Engineer: The target is a DUF2203 family protein from Gemmatimonadota, possibly just one domain of it, and the binder is an 82-residue minibinder.

Target sequence: MTATRTDRLFGQEEASATLPLVRQVVADIQRDNQALEIVLPRLKEARIRSREPGAGVPELEQLRHEVAEITTRFEAYLDELARVGCVYRGTTGNVDFRSEEGGRPVFLCWSPDEPTVTWSHPIGLACRFRSPIETHVVLPVGGL

Starting design: MSAYEAVLAAVEAGDPALREAAERVEADPSDPDRARLYLRAGYVGANGRPLEEPLVIDVDYRKQPNMELLTYSLEEAADRAQ

Structure prediction before any mutation:
């Protein structure tokens, strides 16, 4: 049996309850993304220069080490989010939680500038196609 | 964004050699977070050696925290295959 918390379906309140932890992890990811914006261009340039015969590129190993350290931290951050049961979307900075609405699979979607989880979108679509989470109440037989 | 769309964007943002060598990107019909990049033989990256055989790179977009790292990783995987 290899089931994990990544198989979990979230209600709106359950997803919002994870945000004290999830927000911290996302902030760490975004901080390291800013560091990569500085380091990666330098590393790519150093690698290109290293193709020249006899060229010494003394900073190459240090730059490779810096990227490797960041990559190791990303693995840890992404693993922590997976243990919660959510996914970080690097292109938009949003977090998706697996859920369902009316029996249909959806993602609940959260952005770091939002205080709680209030949006959903279909599994096959990006967060930009999101709409407010629907609350379904089944009326009892014979009354309200 | 799907993995398919992310890989297309990463190839477009990459070096001209990567864009020229990219034959196609294939979506995984069972997993929107997975895609494959197919590279022709002859790609020359930072390593300077041409890729001797076609290469397929499998991408798990859940493990890609930003687009610049994705582009770098595609290029490095091609370099390592040499």
């Amino acid at each position: 049996m290899t089931a994990t918390r990544t198989d979990r379906l979230f209600g709106q309140e359950e997803a919002s309850a994870t945000l004290p932890l999830v927000r911290q992890v996302v902030a760490d990811i975004q901080r390291d993304n800013q560091a990569l914006e500085i380091v990666l261009p330098r590393l790519k340039e150093a690698r290109i220069r290293s193709r020249e015969p006899g060229a010494g590129v003394p900073e190459l190993e240090q730059l490779r080490h810096e990227v490797a350290e960041i990559t190791t931290r990303f693995e840890a951050y992404l693993d922590e989010l997976a243990r919660v049961g959510c996914v970080y979307r690097g292109t938009t900075g949003n977090v998706d939680f697996r859920s369902e609405e009316g029996g249909r699979p959806v993602f609940l979607c959260w952005s770091p500038d939002e205080p709680t989880v209030t949006w959903s979108h279909p599994i096959g679509l990006a967060c930009r196609f999101r709409s407010p989470i629907e609350t379904h109440v089944v009326l009892p037989v014979g009354g309200l | 964004m799907s993995a398919y769309e992310a890989v297309l964007a990463a190839v477009e943002a990459g070096d001209p050699a990567l864009r020229e060598a990219a034959e196609r990107v294939e979506a995984d019909p069972s997993d929107p977070d997975r895609a494959r990049l197919y590279l022709r033989a002859g790609y020359v990256g930072a390593n300077g050696r041409p890729l001797e055989e076609p290469l397929v790179i499998d991408v798990d977009y859940r493990k890609q925290p930003n687009m610049e790292l994705l582009t770098y990783s595609l290029e490095e995987a091609a370099d390592r295959a040499q």

What is the site like?

Analyst: The target's helices present hydrophobic Leu36, Leu40 and Phe74, polar Asn33, and basic Lys44, Arg47, Arg51 and Arg64. A strand and loop add Arg89 and Thr91. Every structure and change in binding here is predicted, not measured.

Engineer: What happens with the binder's Lys63 to Val, in a loop, plus Tyr72 to Arg, in helix 3?

Analyst: The pair is computed to be unfavorable. Lys63 only grazes target Leu78, while Tyr72 rests against target Leu40, Leu43 and Arg47. The variant has no reliable pose. Arginine beside Arg47 may be repelled, but neither replacement is isolated.

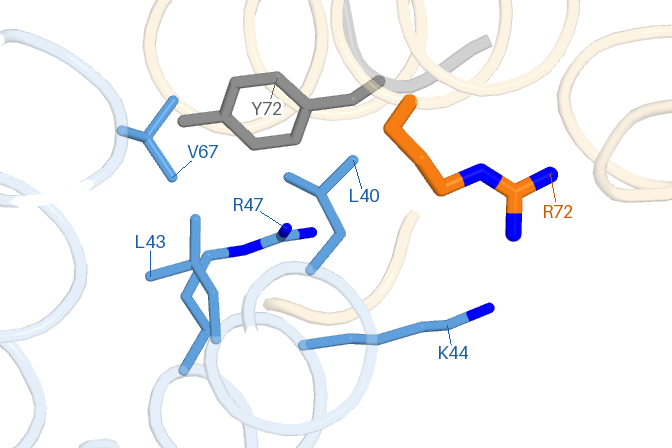
Tyr72 to Arg near target Leu40, Leu43 and Arg47, with the old side chain gray, the new one orange and target residues blue. Throughout, dashed lines are the polar contacts of just the one model drawn; the text goes by what most predictions agree on, which may be fewer bonds.

Engineer: And Glu68 to Thr, in helix 3?

Analyst: It is computed to be neutral. Glutamate brushes target Leu40; threonine packs there and hydrogen-bonds to target Glu37. Binder Leu69 and Tyr72 lose some packing, perhaps offsetting that. The starting design remains the running best.

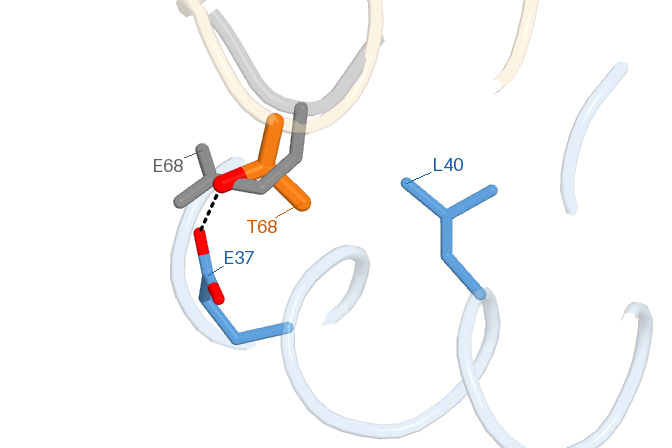
Glu68 to Thr with target Glu37 and Leu40.

Engineer: What about Tyr43 to Phe, in strand 3?

Analyst: This is computed to be strongly favorable and becomes the running best. Neither ring touches the target steadily, but binder Met1 and Gln64 gain backbone hydrogen bonds to target Leu125 and Gly90. Removing the hydroxyl may act indirectly, through how the binder settles.

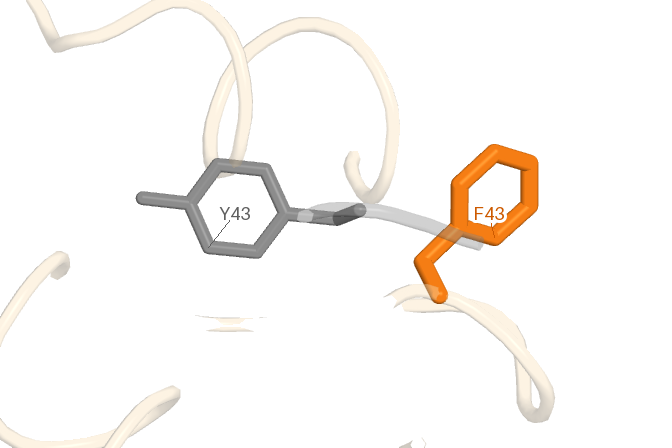
Tyr43 to Phe, with no target residue close enough to draw.

Engineer: Tyr61 to Phe, in a loop?

Analyst: That replacement is computed to be unfavorable. Tyrosine lies against target Arg89 and Thr91 and hydrogen-bonds to Thr91. Phenylalanine keeps only the Thr91 packing, and both new backbone bonds vanish. The hydroxyl may help position a ring here.

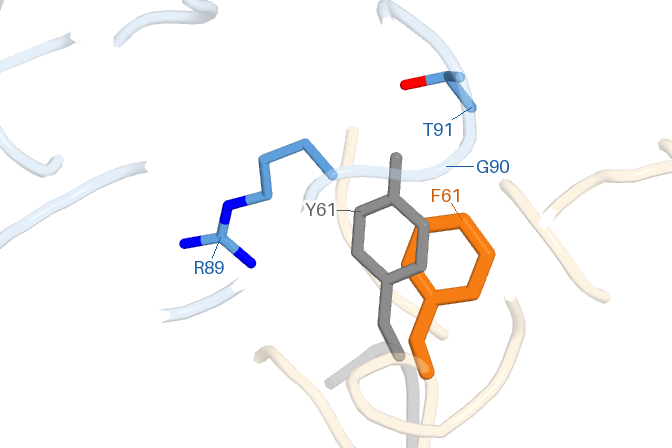
Tyr61 to Phe with target Arg89, Gly90 and Thr91.

Engineer: How does Pro65 to Lys, in the same loop, fare?

Analyst: It is computed to be strongly unfavorable. Proline nestles against target Phe74, Leu78 and Tyr88, with its backbone bonded to target Asn33. Lysine yields no dependable pose. A flexible, charged chain probably suits this hydrophobic patch poorly.

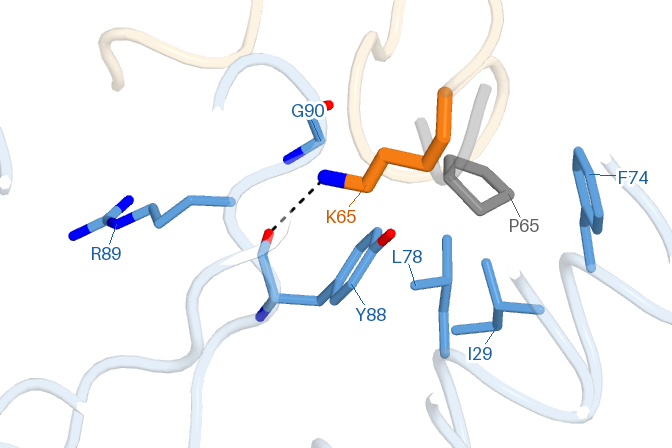
Pro65 to Lys with target Phe74, Leu78 and Tyr88.

Engineer: Take Tyr61 to Leu together with Tyr72 to Asp.

Analyst: Together they are computed to be favorable, and both enter the running best. Leu61 gives up tyrosine's steady contacts. Asp72 still touches target Leu40 and forms a salt bridge with Arg47, while binder Glu75 and Asp79 gain bridges to target Lys44 and Arg51. Charge matching plausibly outweighs the lost loop contacts, though neither replacement can take sole credit.

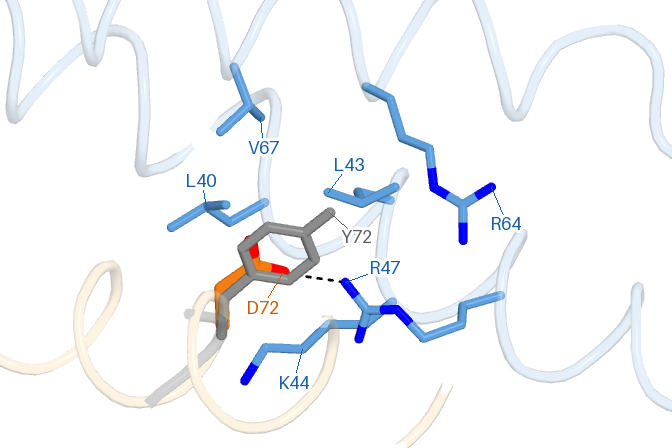
Tyr72 to Asp with target Leu40, Lys44 and Arg47.

Engineer: What does Glu75 to Trp do in helix 3?

Analyst: The result is computed to be unfavorable. Glutamate bridges target Lys44 and Arg47, whereas tryptophan merely leans on Arg47. Binder Asp79 also loses its bridge to target Arg51. Bulk seems a poor substitute for charge.

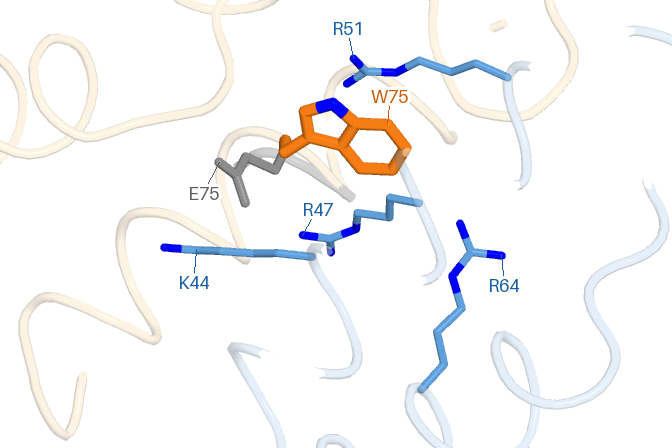
Glu75 to Trp with target Lys44, Arg47 and Arg51.

Engineer: And Pro65 to Glu with Glu76 to Lys, in helix 3?

Analyst: This variant is computed to be strongly unfavorable. Pro65 sits on target Phe74 and Glu76 bridges target Arg47 and Arg64; after the replacements, no trustworthy pose emerges. Either the charge on a hydrophobic patch or the reversal beside arginines could be responsible.

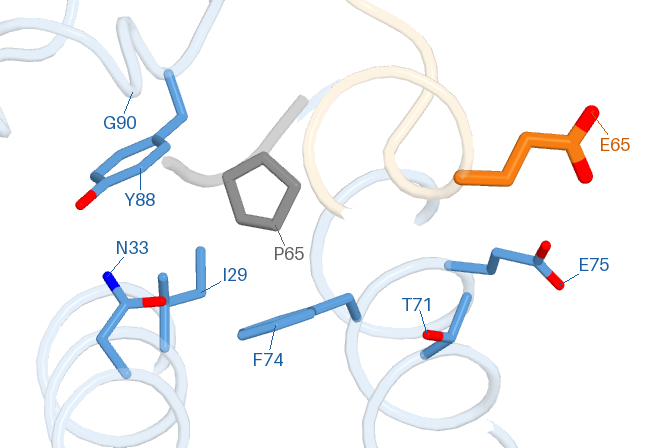
Pro65 to Glu near target Asn33, Phe74 and Tyr88, with the variant laid onto the earlier design's pose.

Engineer: Asp33 to Asn, in a loop?

Analyst: It is computed to be strongly unfavorable. Aspartate pairs with target Arg89, while asparagine holds no steady contact. Their shapes are so similar that the charge is probably what matters.

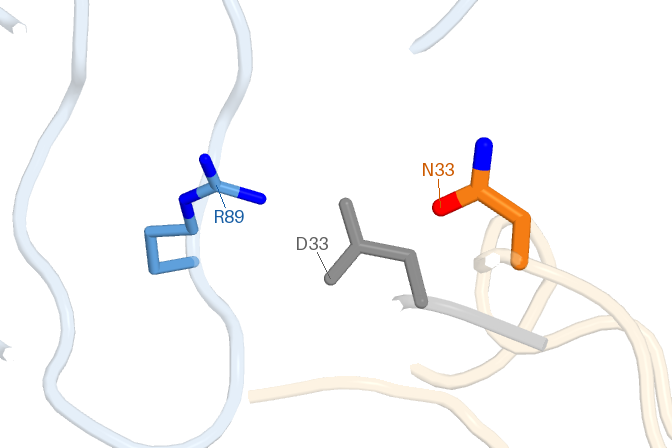
Asp33 to Asn with target Arg89.

Engineer: What about Glu75 to Gln?

Analyst: Glutamine is computed to be unfavorable. It packs against target Arg47 but loses the bridges to that residue and Lys44. As with tryptophan, the missing negative charge is the likely cause.

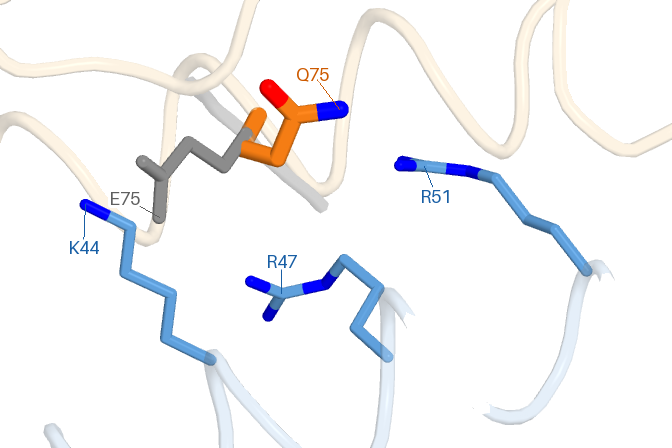
Glu75 to Gln with target Lys44, Arg47 and Arg51.

Engineer: How do the loop replacements Asp15 to Glu and Pro65 to Ala do together?

Analyst: The combination is computed to be strongly unfavorable. Asp15 bridges target Arg51, but the longer glutamate only skims target Lys44. Alanine still touches target Phe74, though it lacks proline's rigidity. Binder Asp72 and Asp79 lose their bridges too, suggesting a shifted interface that cannot be pinned on either replacement.

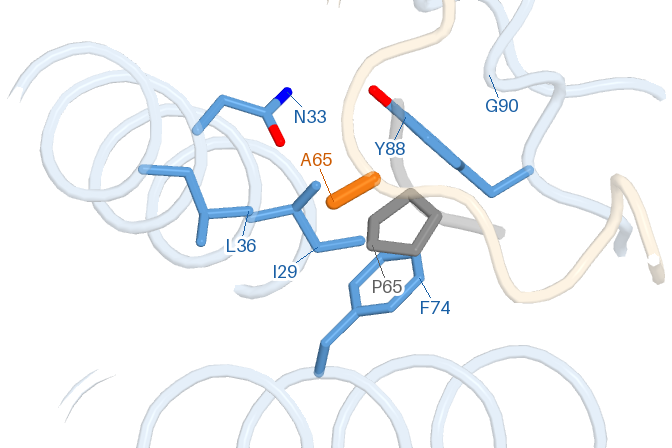
Pro65 to Ala with target Asn33, Phe74 and Tyr88.

Engineer: And Glu76 to Arg?

Analyst: That is computed to be strongly unfavorable. Bridges to target Arg47 and Arg64 give way to a positive charge beside Arg47, and binder Glu75 loses its own bridge there. Repulsion probably unsettles the neighboring pairs.

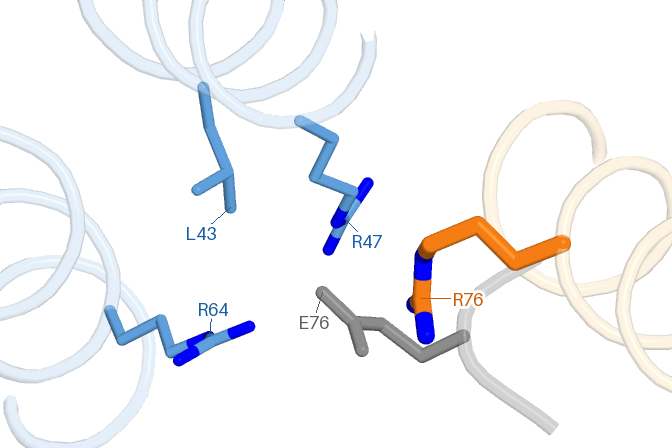
Glu76 to Arg with target Leu43, Arg47 and Arg64.

Engineer: Met1 to Ala, at the binder's N-terminus?

Analyst: The effect is computed to be neutral, so methionine stays. It rests on target Thr91, while alanine just grazes target Ala126. That packing appears dispensable.

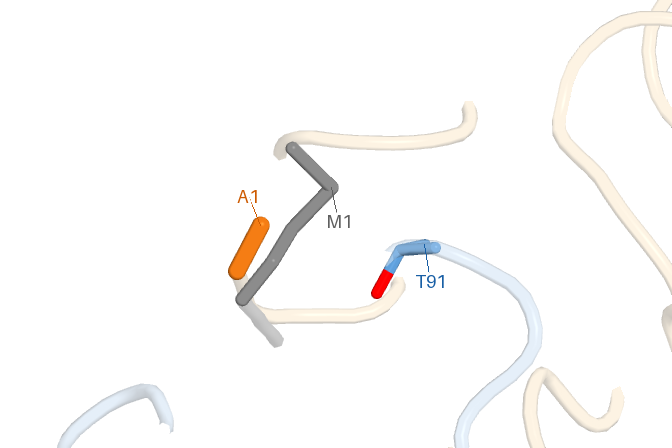
Met1 to Ala with target Thr91.

Engineer: What about Glu76 to Trp?

Analyst: Tryptophan is computed to be unfavorable. It lies against target Arg47 and Arg64 but cannot form glutamate's salt bridges. The penalty is smaller than arginine's, consistent with losing attraction without adding repulsion.

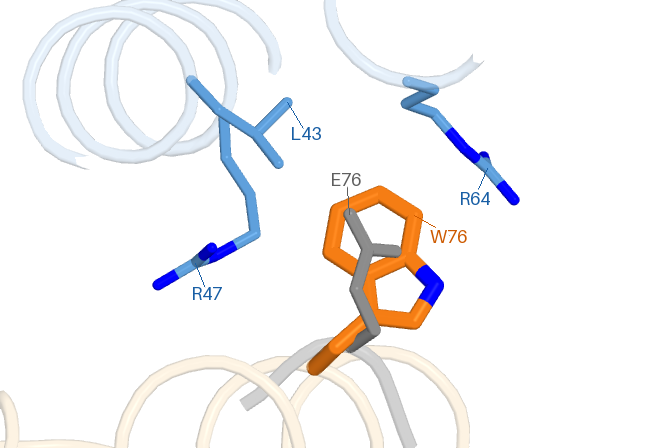
Glu76 to Trp with target Arg47 and Arg64.

Engineer: Arg62 to Trp, in a loop?

Analyst: It is computed to make little difference and is not kept. Both residues touch target Val87, and tryptophan also reaches target Arg5, which gains bridges to binder Asp31 and Asp60. Binder Arg34 ends up near Arg5 too, possibly cancelling the benefit.

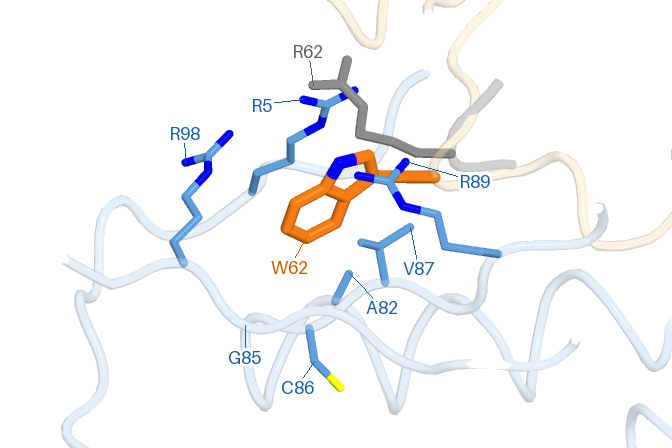
Arg62 to Trp with target Arg5, Val87 and Arg89.

Engineer: How does Gln64 to Phe fare in that loop?

Analyst: The replacement is computed to be favorable and joins the running best. Glutamine lightly touches target Leu78 and Gly90; phenylalanine lightly touches Phe74 and Gly90. A ring may suit these hydrophobic surroundings, but such faint contacts do not explain the gain.

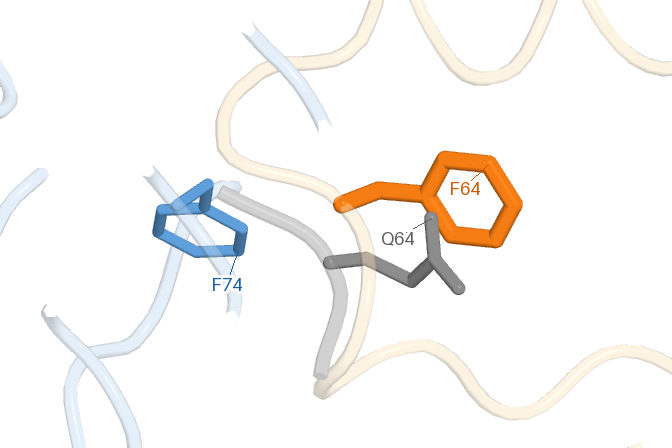
Gln64 to Phe with target Phe74.

Engineer: And Met1 to Tyr?

Analyst: This one is computed to be strongly unfavorable. Tyrosine keeps the packing on target Thr91 and adds a backbone hydrogen bond to it, while binder Asp79 loses its packing on target Arg47. Those changes hardly account for so large a penalty.

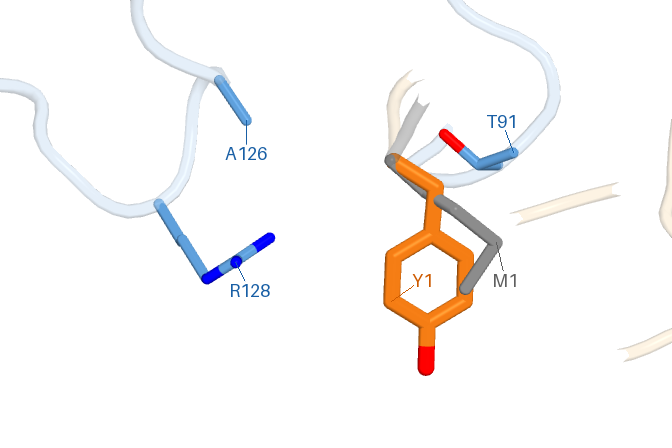
Met1 to Tyr with target Thr91, Ala126 and Arg128.

Engineer: Asp33 to Glu?

Analyst: Glutamate is computed to be neutral, and aspartate stays. Both bridge target Arg89. Taken with asparagine, this suggests charge matters more than length.

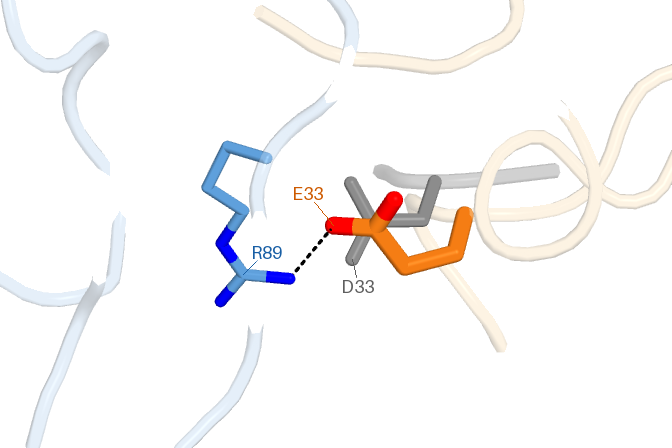
Asp33 to Glu with target Arg89.

Engineer: What about Asn66 to Ser, in the loop before helix 3?

Analyst: The change is computed to be neutral and is not carried forward. Asparagine packs against target Asn33 and hydrogen-bonds to it; the shorter serine only brushes Asn33 and Gly90. That bond seems to contribute little.

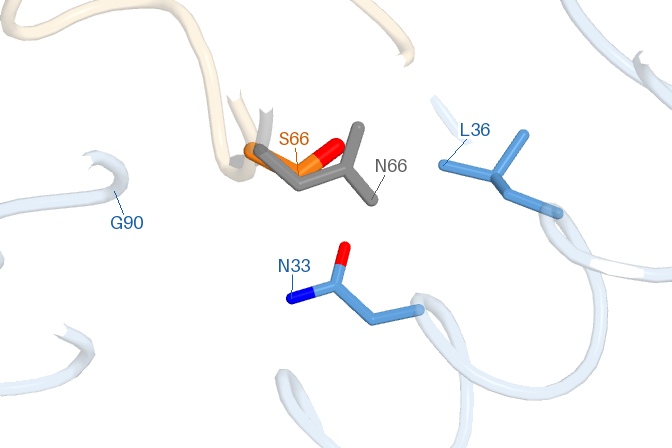
Asn66 to Ser with target Asn33, Leu36 and Gly90.

Engineer: Which design is best overall?

Analyst: The one carrying Tyr43 to Phe, Tyr61 to Leu, Gln64 to Phe and Tyr72 to Asp. It is computed to be strongly favorable relative to the start, with a confidently predicted interface in which Leu61 now rests on target Thr91.

Final design: MSAYEAVLAAVEAGDPALREAAERVEADPSDPDRARLYLRAGFVGANGRPLEEPLVIDVDLRKFPNMELLTDSLEEAADRAQ

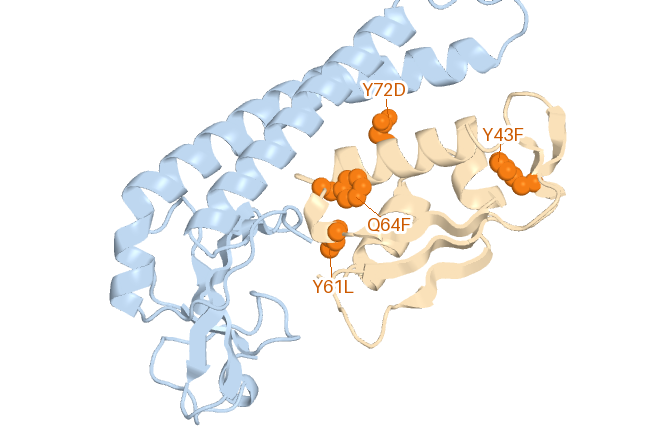
The whole final complex, with the target pale blue, the binder pale orange and side chains that differ from the start as orange spheres.

Engineer: So what does this target want from a binder?

Analyst: The predictions favor acidic side chains facing its basic ones. Binder Glu75 pairs with target Lys44 and Arg47, Glu76 with Arg47 and Arg64, and Asp or Glu at binder position 33 with Arg89. Binder Asp72 adds a bridge to Arg47, and Asp15 and Asp79 reach Arg51, though these three are not tested alone.

They also favor hydrophobic contact, with binder Pro65 on target Phe74 and Leu69 on Leu36 and Leu40, plus phenylalanine at binder positions 43 and 64 for less clear reasons. Binder positions 62, 66 and 68 tolerate the replacements tried. The predictions argue against removing the negative charge at 33, 75 or 76, and especially against reversing it at 76, replacing Pro65 or putting tyrosine at position 1.